# Nanobody variants against a bacterial TRAM domain-containing protein

The starting design is a 126-residue nanobody that sits mostly on the loops of a bacterial TRAM domain-containing protein. Nothing here has been measured: all structures and effects on binding are computed predictions.

Target sequence: MAIESKSKFAVNEATVASAGTAVQLPDIPVGEGCELVVKAKRTNLGVIKVGESAPQAQTGKFTLEPGEAVKLRISNANKGYIDAEVTGDKVELIVEQ

Starting nanobody: EVQLVESGGGLVQPGGSLRLSCAASGRLSSFDVVAWYRQAPGKGRELVAGIFRYGDTEYADSVKGRFTISRDNAKNTLYLQMNSLRPEDTAVYYCVARQRRPWPTAGDPSPFEYYWGQGTLVTVSS

A model of the two together, with the target as the first chain:
């Protein structure tokens, strides 16, 4: 069986409305064998903090400087959480489906 | 040790204009981001306008077309020209500058140093 390699993807955005209060990423399914890309918005003032739970994101152990991205192999974007050093900073999401 | 001092706030009628200034004690050109934030009563602090890395500018949707950010590196001053002011623009306006730290700070994961001014109050009211 051969299938075309062209896949679908979704683009979204998430905002940390209040620094120190981690935000769950939106409910967006990630396709089997696909990736979520989380990119700190280029115009952020500070770093984005990424985690698998709200407390973990708040620790700031994994950060994204403005314009940096990470790829996650998880089943739904909502398995991820973000926090931020500066209120109002954002991430851009690309979700392969 | 950089200090930022805002000025130019005040009371203005709807439809009026104000120009905010932010004087920096250090060289403004040494920062990779300079920006204005505001905080209305009972609300969180939000970006109004910024001059970001590589000279990109960003404006909050609510102020696009009415506000203009600029800087004068020779005078070490950041400006915010605010036109067509509305009551919802009432807030304390803060200047902020961001600089990359020259080396790691023990116990602090941030690569950045932030300098905030004390704020200047803008009231838009009849």
């Amino acid at each position: 069986m051969a299938i075309e390699s062209k896949s679908k993807f979704a683009v979204n955005e998430a905002t940390v409305a209040s620094a120190g209060t981690a935000v769950q990423l939106p409910d967006i399914p990630v396709g089997e064998g696909c990736e979520l890309v989380v990119k700190a918005k280029r115009t952020n003032l500070g770093v984005i903090k990424v985690g698998e739970s709200a407390p973990q994101a708040q620790t700031g152990k994994f950060t994204l400087e403005p314009g940096e991205a990470v790829k996650l192999r998880i089943s739904n974007a909502n398995k991820g959480y973000i926090d931020a050093e500066v209120t109002g900073d954002k991430v851009e999401l690309i979700v392969e489906q | 040790e950089v200090q930022l001092v805002e000025s130019g706030g005040g009371l203005v009628q709807p439809g009026g204009s104000l120009r905010l200034s932010c004087a920096a004690s250090g060289r403004l050109s040494s920062f990779d981001v300079v920006a204005w934030y505001r905080q209305a009563p009972g609300k969180g602090r939000e970006l109004v306008a910024g001059i970001f890395r590589y000279g990109d500018t960003e404006y909050a949707d609510s102020v696009k077309g009415r506000f203009t950010i600029s800087r004068d590196n020779a005078k070490n001053t950041l400006y915010l020209q605010m036109n067509s002011l509305r009551p919802e623009d009432t807030a304390v306006y803060y200047c902020v500058a961001r600089q990359r730290r020259p080396w790691p700070t023990a116990g602090d994961p941030s690569p950045f140093e932030y300098y905030w001014g004390q704020g200047t109050l803008v009231t838009v009211s009849s």

Numbering runs sequentially along each chain, not by an antibody scheme, and residues belong to the nanobody unless labelled as the target's.

Target L45 lies at the centre, surrounded by framework Y37 and W116 and by V96, R98 and Y114 of CDR3. Nearby, P111 and F112 rest against target V47, while F52 and E58 of CDR2 meet target T43. Salt bridges link D56 to target R42 and R100 to target E65, and S110 hydrogen-bonds to target E85.

Each mutant is made from, and compared with, the best design so far, called the parent.

## E58T

E58 in CDR2 rests against target T43. Replacing it with threonine is predicted to impair binding. The shorter side chain hardly reaches target T43, which may account for the decline. Elsewhere Y37 gains target V86, but F112 loses target V47 and W116 loses target L45.

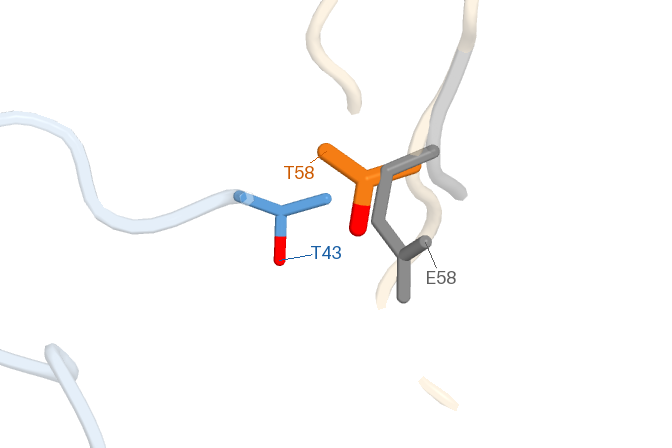
E58T beside target T43, with the old side chain in gray, the new one in orange and the target in blue. Only one of the repeated predictions is pictured each time, with dashes for its possible hydrogen bonds; the text goes by what most predictions agree on, which may be fewer bonds.

## R100K and Y114H

In CDR3, R100 pairs with target E65, while Y114 lies against target L45, G46, E85 and V86, hydrogen-bonding to that glutamate and the leucine's backbone. Together, R100K and Y114H are predicted to leave binding about the same, and the parent stays.

Lysine keeps the positive charge and the salt bridge. The smaller H114 still touches target L45 and V86 but makes neither hydrogen bond, suggesting that those bonds are dispensable.

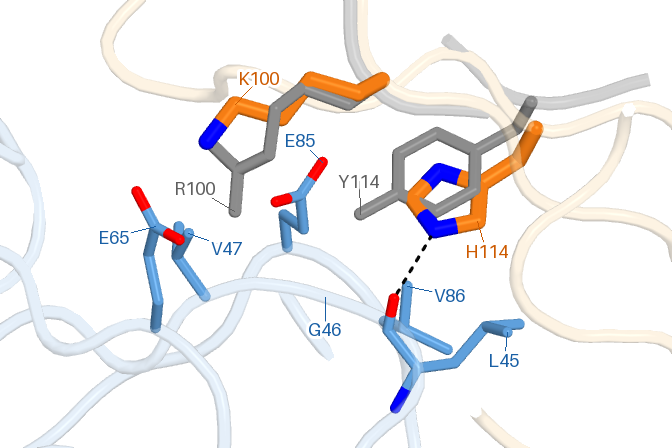
R100K and Y114H with target L45, E65, E85, V86 and their neighbours.

## L28I and Y114H

This mutant combines Y114H, at the tyrosine bonded to target L45 and E85, with L28I, at a CDR1 position with no steady target contact. The pair is predicted to improve binding and becomes the parent.

I28 stays off the interface, and H114 touches target L45 and V86. Around them, L47 gains target T43, F52 gains target R42, F112 leaves target G46, and R98 moves a backbone hydrogen bond from target L45 to target R42. The smaller ring may let the nanobody settle differently, though this mutant cannot separate the two mutations.

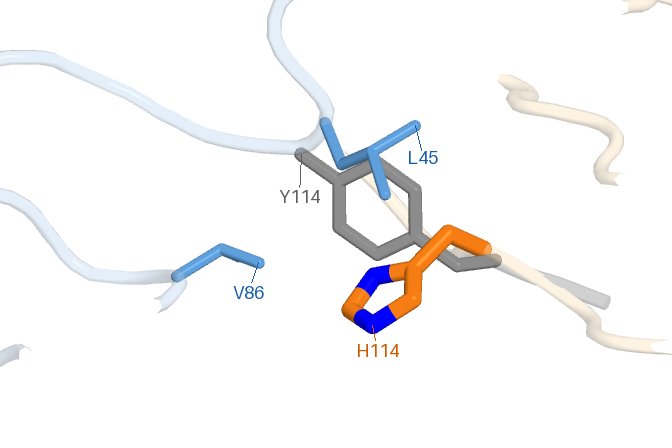
Y114H with target L45 and V86, the earlier nanobody overlaid on the mutant's pose.

## F112K and E113L

F112 in CDR3 covers target V47, E65 and P66, whereas its neighbour E113 has no lasting contact. Changing them to lysine and leucine is predicted to be very harmful. No reliable bound arrangement emerges. Placing a charge on a largely nonpolar patch is a plausible cause, although E113L may contribute.

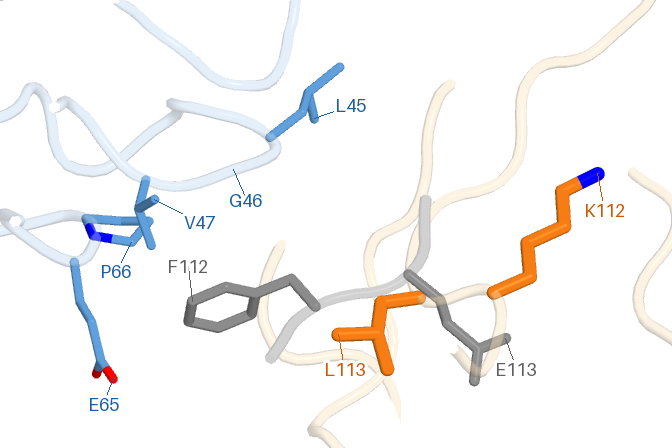
F112K and E113L overlaid on the parent's pose, near target V47, E65 and P66.

## G107D

G107 lies in CDR3 without a steady partner on the target. Aspartate here is predicted to be harmless, with no clear gain, so the parent is unchanged. D107 also stays clear of the target, and the loop seems to have room for it.

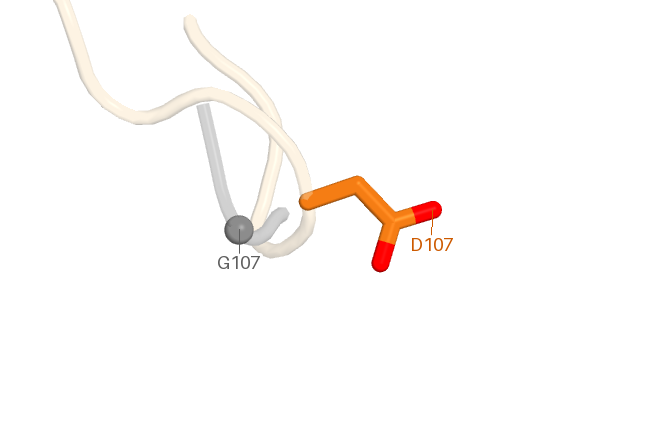
G107D, with no target residue close enough to draw.

## W103E and F112Q

Two CDR3 aromatics become polar: W103, which has no regular target contact, and F112, which lies on target V47, E65 and P66. Predicted binding is severely impaired, and the mutant cannot be placed with confidence. Glutamine probably replaces the flat, hydrophobic ring poorly, but losing W103 could also disturb the loop.

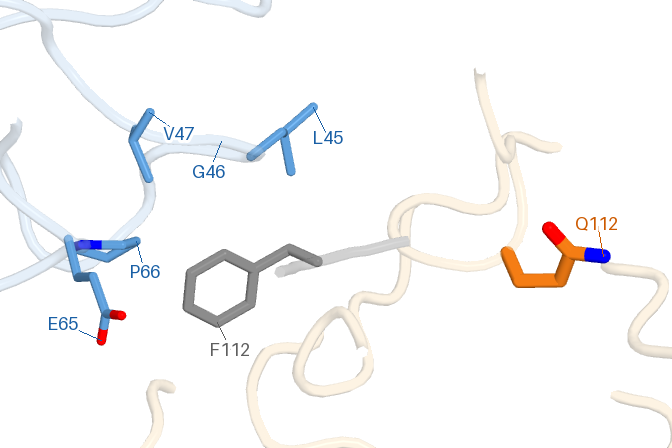
F112Q overlaid on the parent's pose, near target V47, E65 and P66.

## E58Y and R98H

In this parent E58 sits near the like-charged target E92. R98 hydrogen-bonds to the backbone of target R42 and N44 and leans on target L45 and P66. E58Y with R98H is predicted to impair binding greatly, leaving no dependable pose. Histidine lacks arginine's reach and its several hydrogen-bond donors, a loss that may outweigh any relief of repulsion at 58. The tyrosine's own effect is unknown.

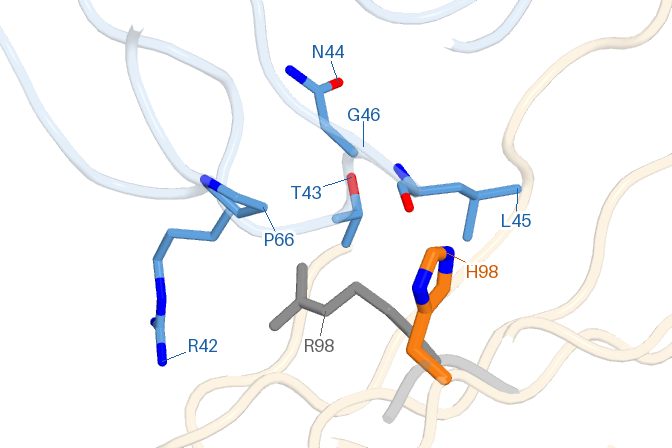
R98H overlaid on the parent's pose, with target R42, N44, L45 and P66.

## R98F and F112L

R98 holds the backbone of target R42 and N44, and F112 spans target V47, E65 and P66. Substituting phenylanaline and leucine, respectively, is predicted to be highly harmful. The modelled complex is too uncertain to show contacts. Phenylalanine cannot make arginine's side-chain hydrogen bonds and leucine offers less surface than a ring, so either mutation could be responsible.

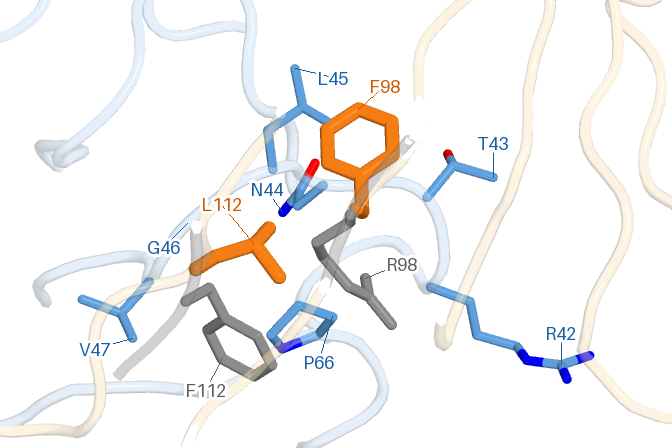
R98F and F112L overlaid on the parent's pose, with target R42 through V47 and P66.

## Q99R and G107D

Neither Q99 nor G107, both in CDR3, touches the target consistently. Arginine at 99 with aspartate at 107 is predicted to be helpful, and both are carried forward.

The new residues make no steady contact either, so contacts do not explain the gain. Since G107D alone changes little, Q99R probably matters, by itself or with D107, perhaps by shaping the loop.

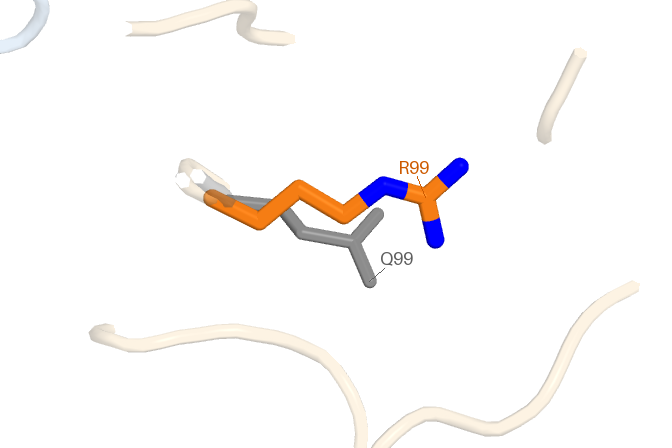
Q99R, with no target residue near enough to show.

## H114Y

H114 touches target L45 and V86, and this mutation restores the starting tyrosine. The prediction is a large impairment of binding.

Y114 regains target G46 and the hydrogen bond to target E85. V33 picks up target L45, and F112 target G46. However, L47 loses target T43, F52 loses target R42, and R98 switches its backbone bond from target R42 back to target L45. This reverses the earlier rearrangement, suggesting that tyrosine's extra local contacts cost a better fit around target R42 and T43.

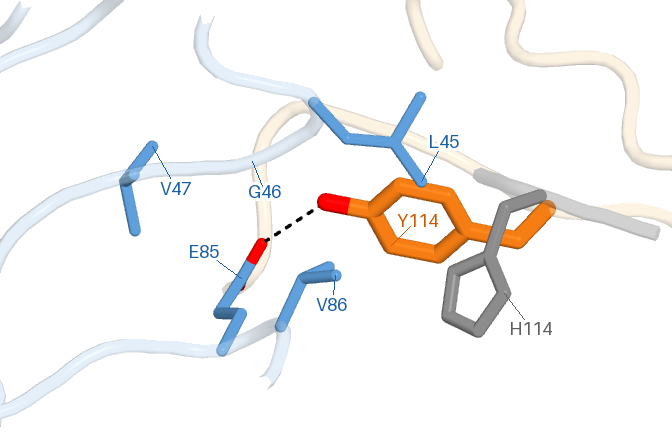
H114Y with target L45, G46, E85 and V86, the parent overlaid on the mutant's pose.

## E58D and F112Y

E58 now forms a salt bridge with target K41 while remaining near target E92, and F112 covers target V47, E65 and P66. The conservative pair E58D and F112Y is predicted to be harmful.

D58 only grazes target K41 and T43, apparently too short for the bridge. Y112 adds a hydrogen bond to target E65 and keeps target P66, but leaves target V47. The new bond seems not to repay these losses.

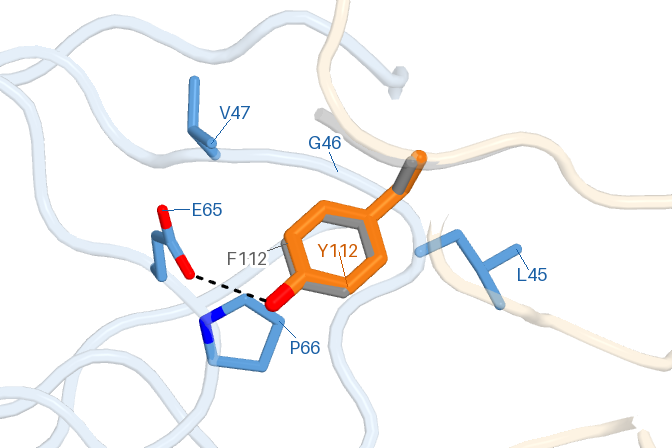
F112Y with target V47, E65, P66 and nearby residues.

## D56Y and H114D

D56 in CDR2 pairs with target R42, and H114 rests on target L45 and V86. With tyrosine at 56 and aspartate at 114, binding is predicted to be badly impaired. No convincing pose is found. One mutation removes a salt bridge and the other puts a charge beside hydrophobic side chains, and both may count.

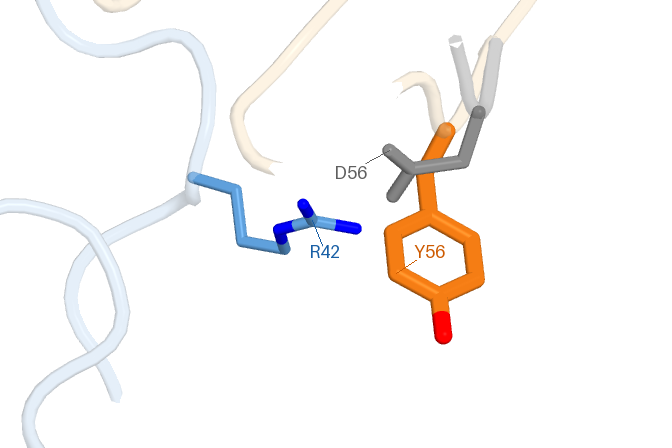
D56Y overlaid on the parent's pose, beside target R42.

## A106E and F112K

A106E adds an acid at a CDR3 position with no stable contact, while F112K replaces the ring on target V47, E65 and P66. The combination is predicted to do great harm, and its placement is uncertain. Suspicion falls on the lost ring, though A106E is not tested separately.

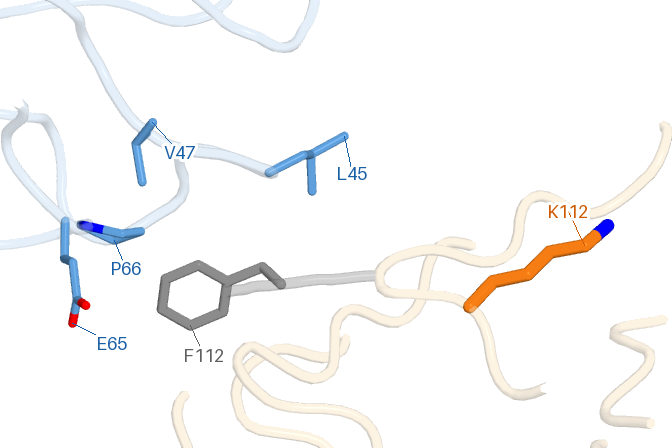
F112K overlaid on the parent's pose, with target L45, V47, E65 and P66.

## F112K

Here the ring over target V47, E65 and P66 gives way to lysine with no other mutation. This is predicted to impair binding severely, again without a trustworthy pose. F112K is thus sufficient for the damage. Lysine might in principle pair with target E65, but the patch appears to need nonpolar cover more.

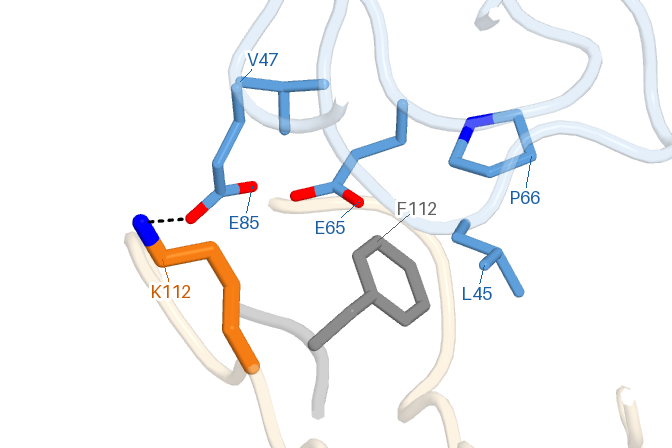
F112K with target L45, V47, E65, P66 and E85.

## D56R and R98K

Both original residues engage target R42: D56 through a salt bridge, and R98 through the backbone, as it does target N44. D56R with R98K is predicted to be very harmful, and no clear complex results. R56 would likely repel target R42, while lysine keeps the charge at 98 but lacks arginine's forked hydrogen-bonding group. Their shares cannot be separated.

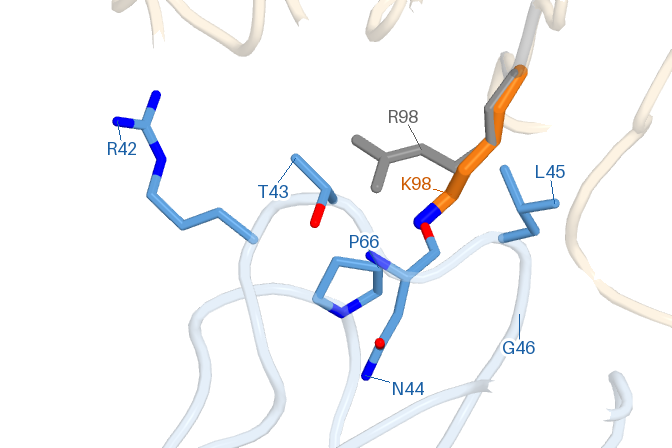
R98K overlaid on the parent's pose, with target R42, N44, L45 and P66.

## F52D and F112K

F52 lies against target R42 and T43, and F112 against target V47, E65 and P66. Turning them into aspartate and lysine sharply impairs predicted binding and leaves the pose unresolved. Because F112K does as much alone, this mutant says little about position 52.

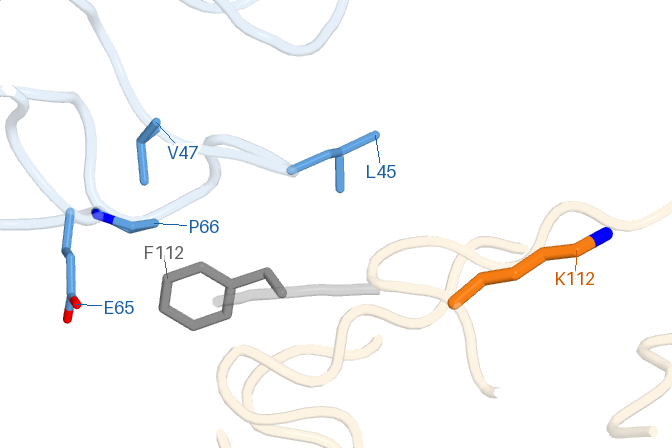
F112K overlaid on the parent's pose, facing target L45, V47, E65 and P66.

## E113L

E113 sits between two interface residues of CDR3 but has no steady contact of its own. Leucine here is predicted to impair binding. L113 does not engage the target either, so the contacts offer no explanation. Glutamate may suit an exposed position better or help hold the loop's shape.

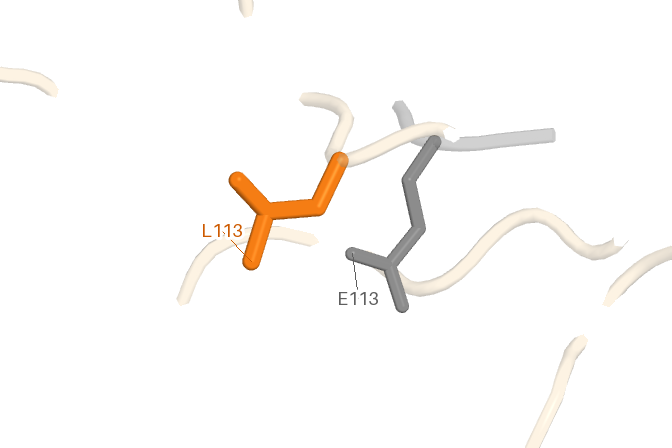
E113L, with no target residue within drawing range.

## V33L

V33 in CDR1 makes no consistent contact in the parent. Lengthening it to leucine is predicted to improve binding, and the mutant becomes the parent. L33 reaches target T43, beside which L47 and F52 already sit. The extra carbon probably fills a small gap there.

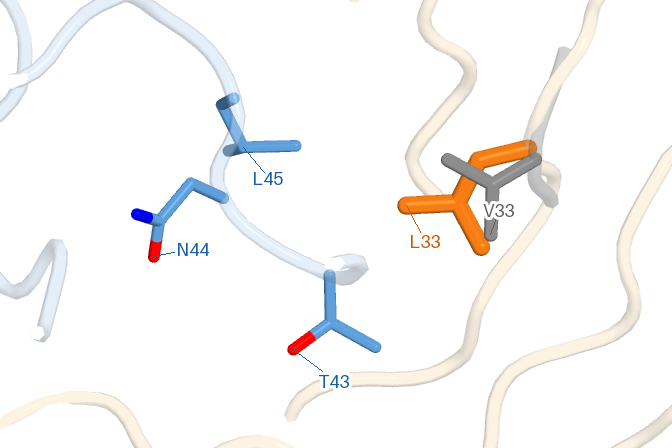
V33L with target T43, N44 and L45.

## F52Q and H114W

F52 contacts target R42 and T43, and H114 contacts target L45 and V86. Glutamine at 52 with tryptophan at 114 is predicted to be strongly harmful, with no reliable placement on the target. Tryptophan may be too bulky, in line with the tyrosine result, and glutamine gives up an aromatic surface. Neither effect is isolated.

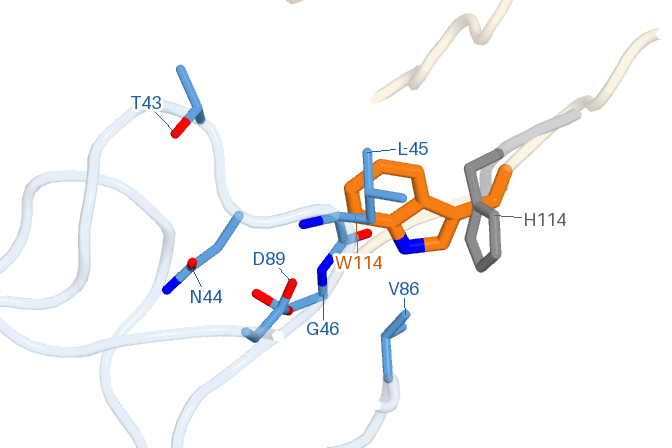
H114W overlaid on the parent's pose, with target L45, V86 and surrounding residues.

## L28I, V33L, Q99R, G107D and Y114H together

The best design overall is the V33L mutant, which carries these five mutations. It is predicted to bind far better than the start, and its interface is modelled with confidence.

Its sequence: EVQLVESGGGLVQPGGSLRLSCAASGRISSFDLVAWYRQAPGKGRELVAGIFRYGDTEYADSVKGRFTISRDNAKNTLYLQMNSLRPEDTAVYYCVARRRRPWPTADDPSPFEHYWGQGTLVTVSS

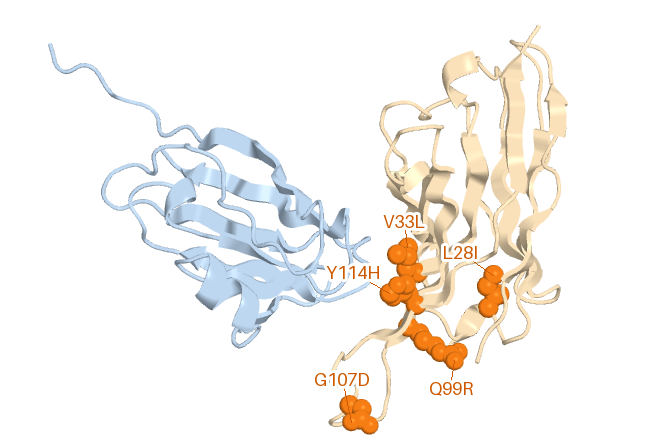
The whole complex, with the target in pale blue, the nanobody in pale orange and side chains that differ from the start as orange spheres.

## What this target wants from a binder

The predictions favor enclosing target L45 with V96, R98, W116 and a compact histidine at 114. Target V47 and P66 are best covered by phenylalanine at 112, with P111 alongside. Target T43 suits hydrophobic neighbours: leucine at 33, together with L47 and F52.

On the polar side, the favored designs keep arginine at 98 for the backbone of target R42 and N44, aspartate at 56 for target R42, and glutamate's reach at 58 for target K41. A positive residue at 100 faces target E65, and S110 bonds to target E85. Away from the interface, the predictions prefer glutamate to leucine at 113 and favor R99 alongside D107.

The clearest things to avoid are lysine at 112, tyrosine at 114 and threonine at 58, each predicted to be harmful alone. Replacing F52, D56 or R98 also looks risky, though that evidence comes only from double mutants.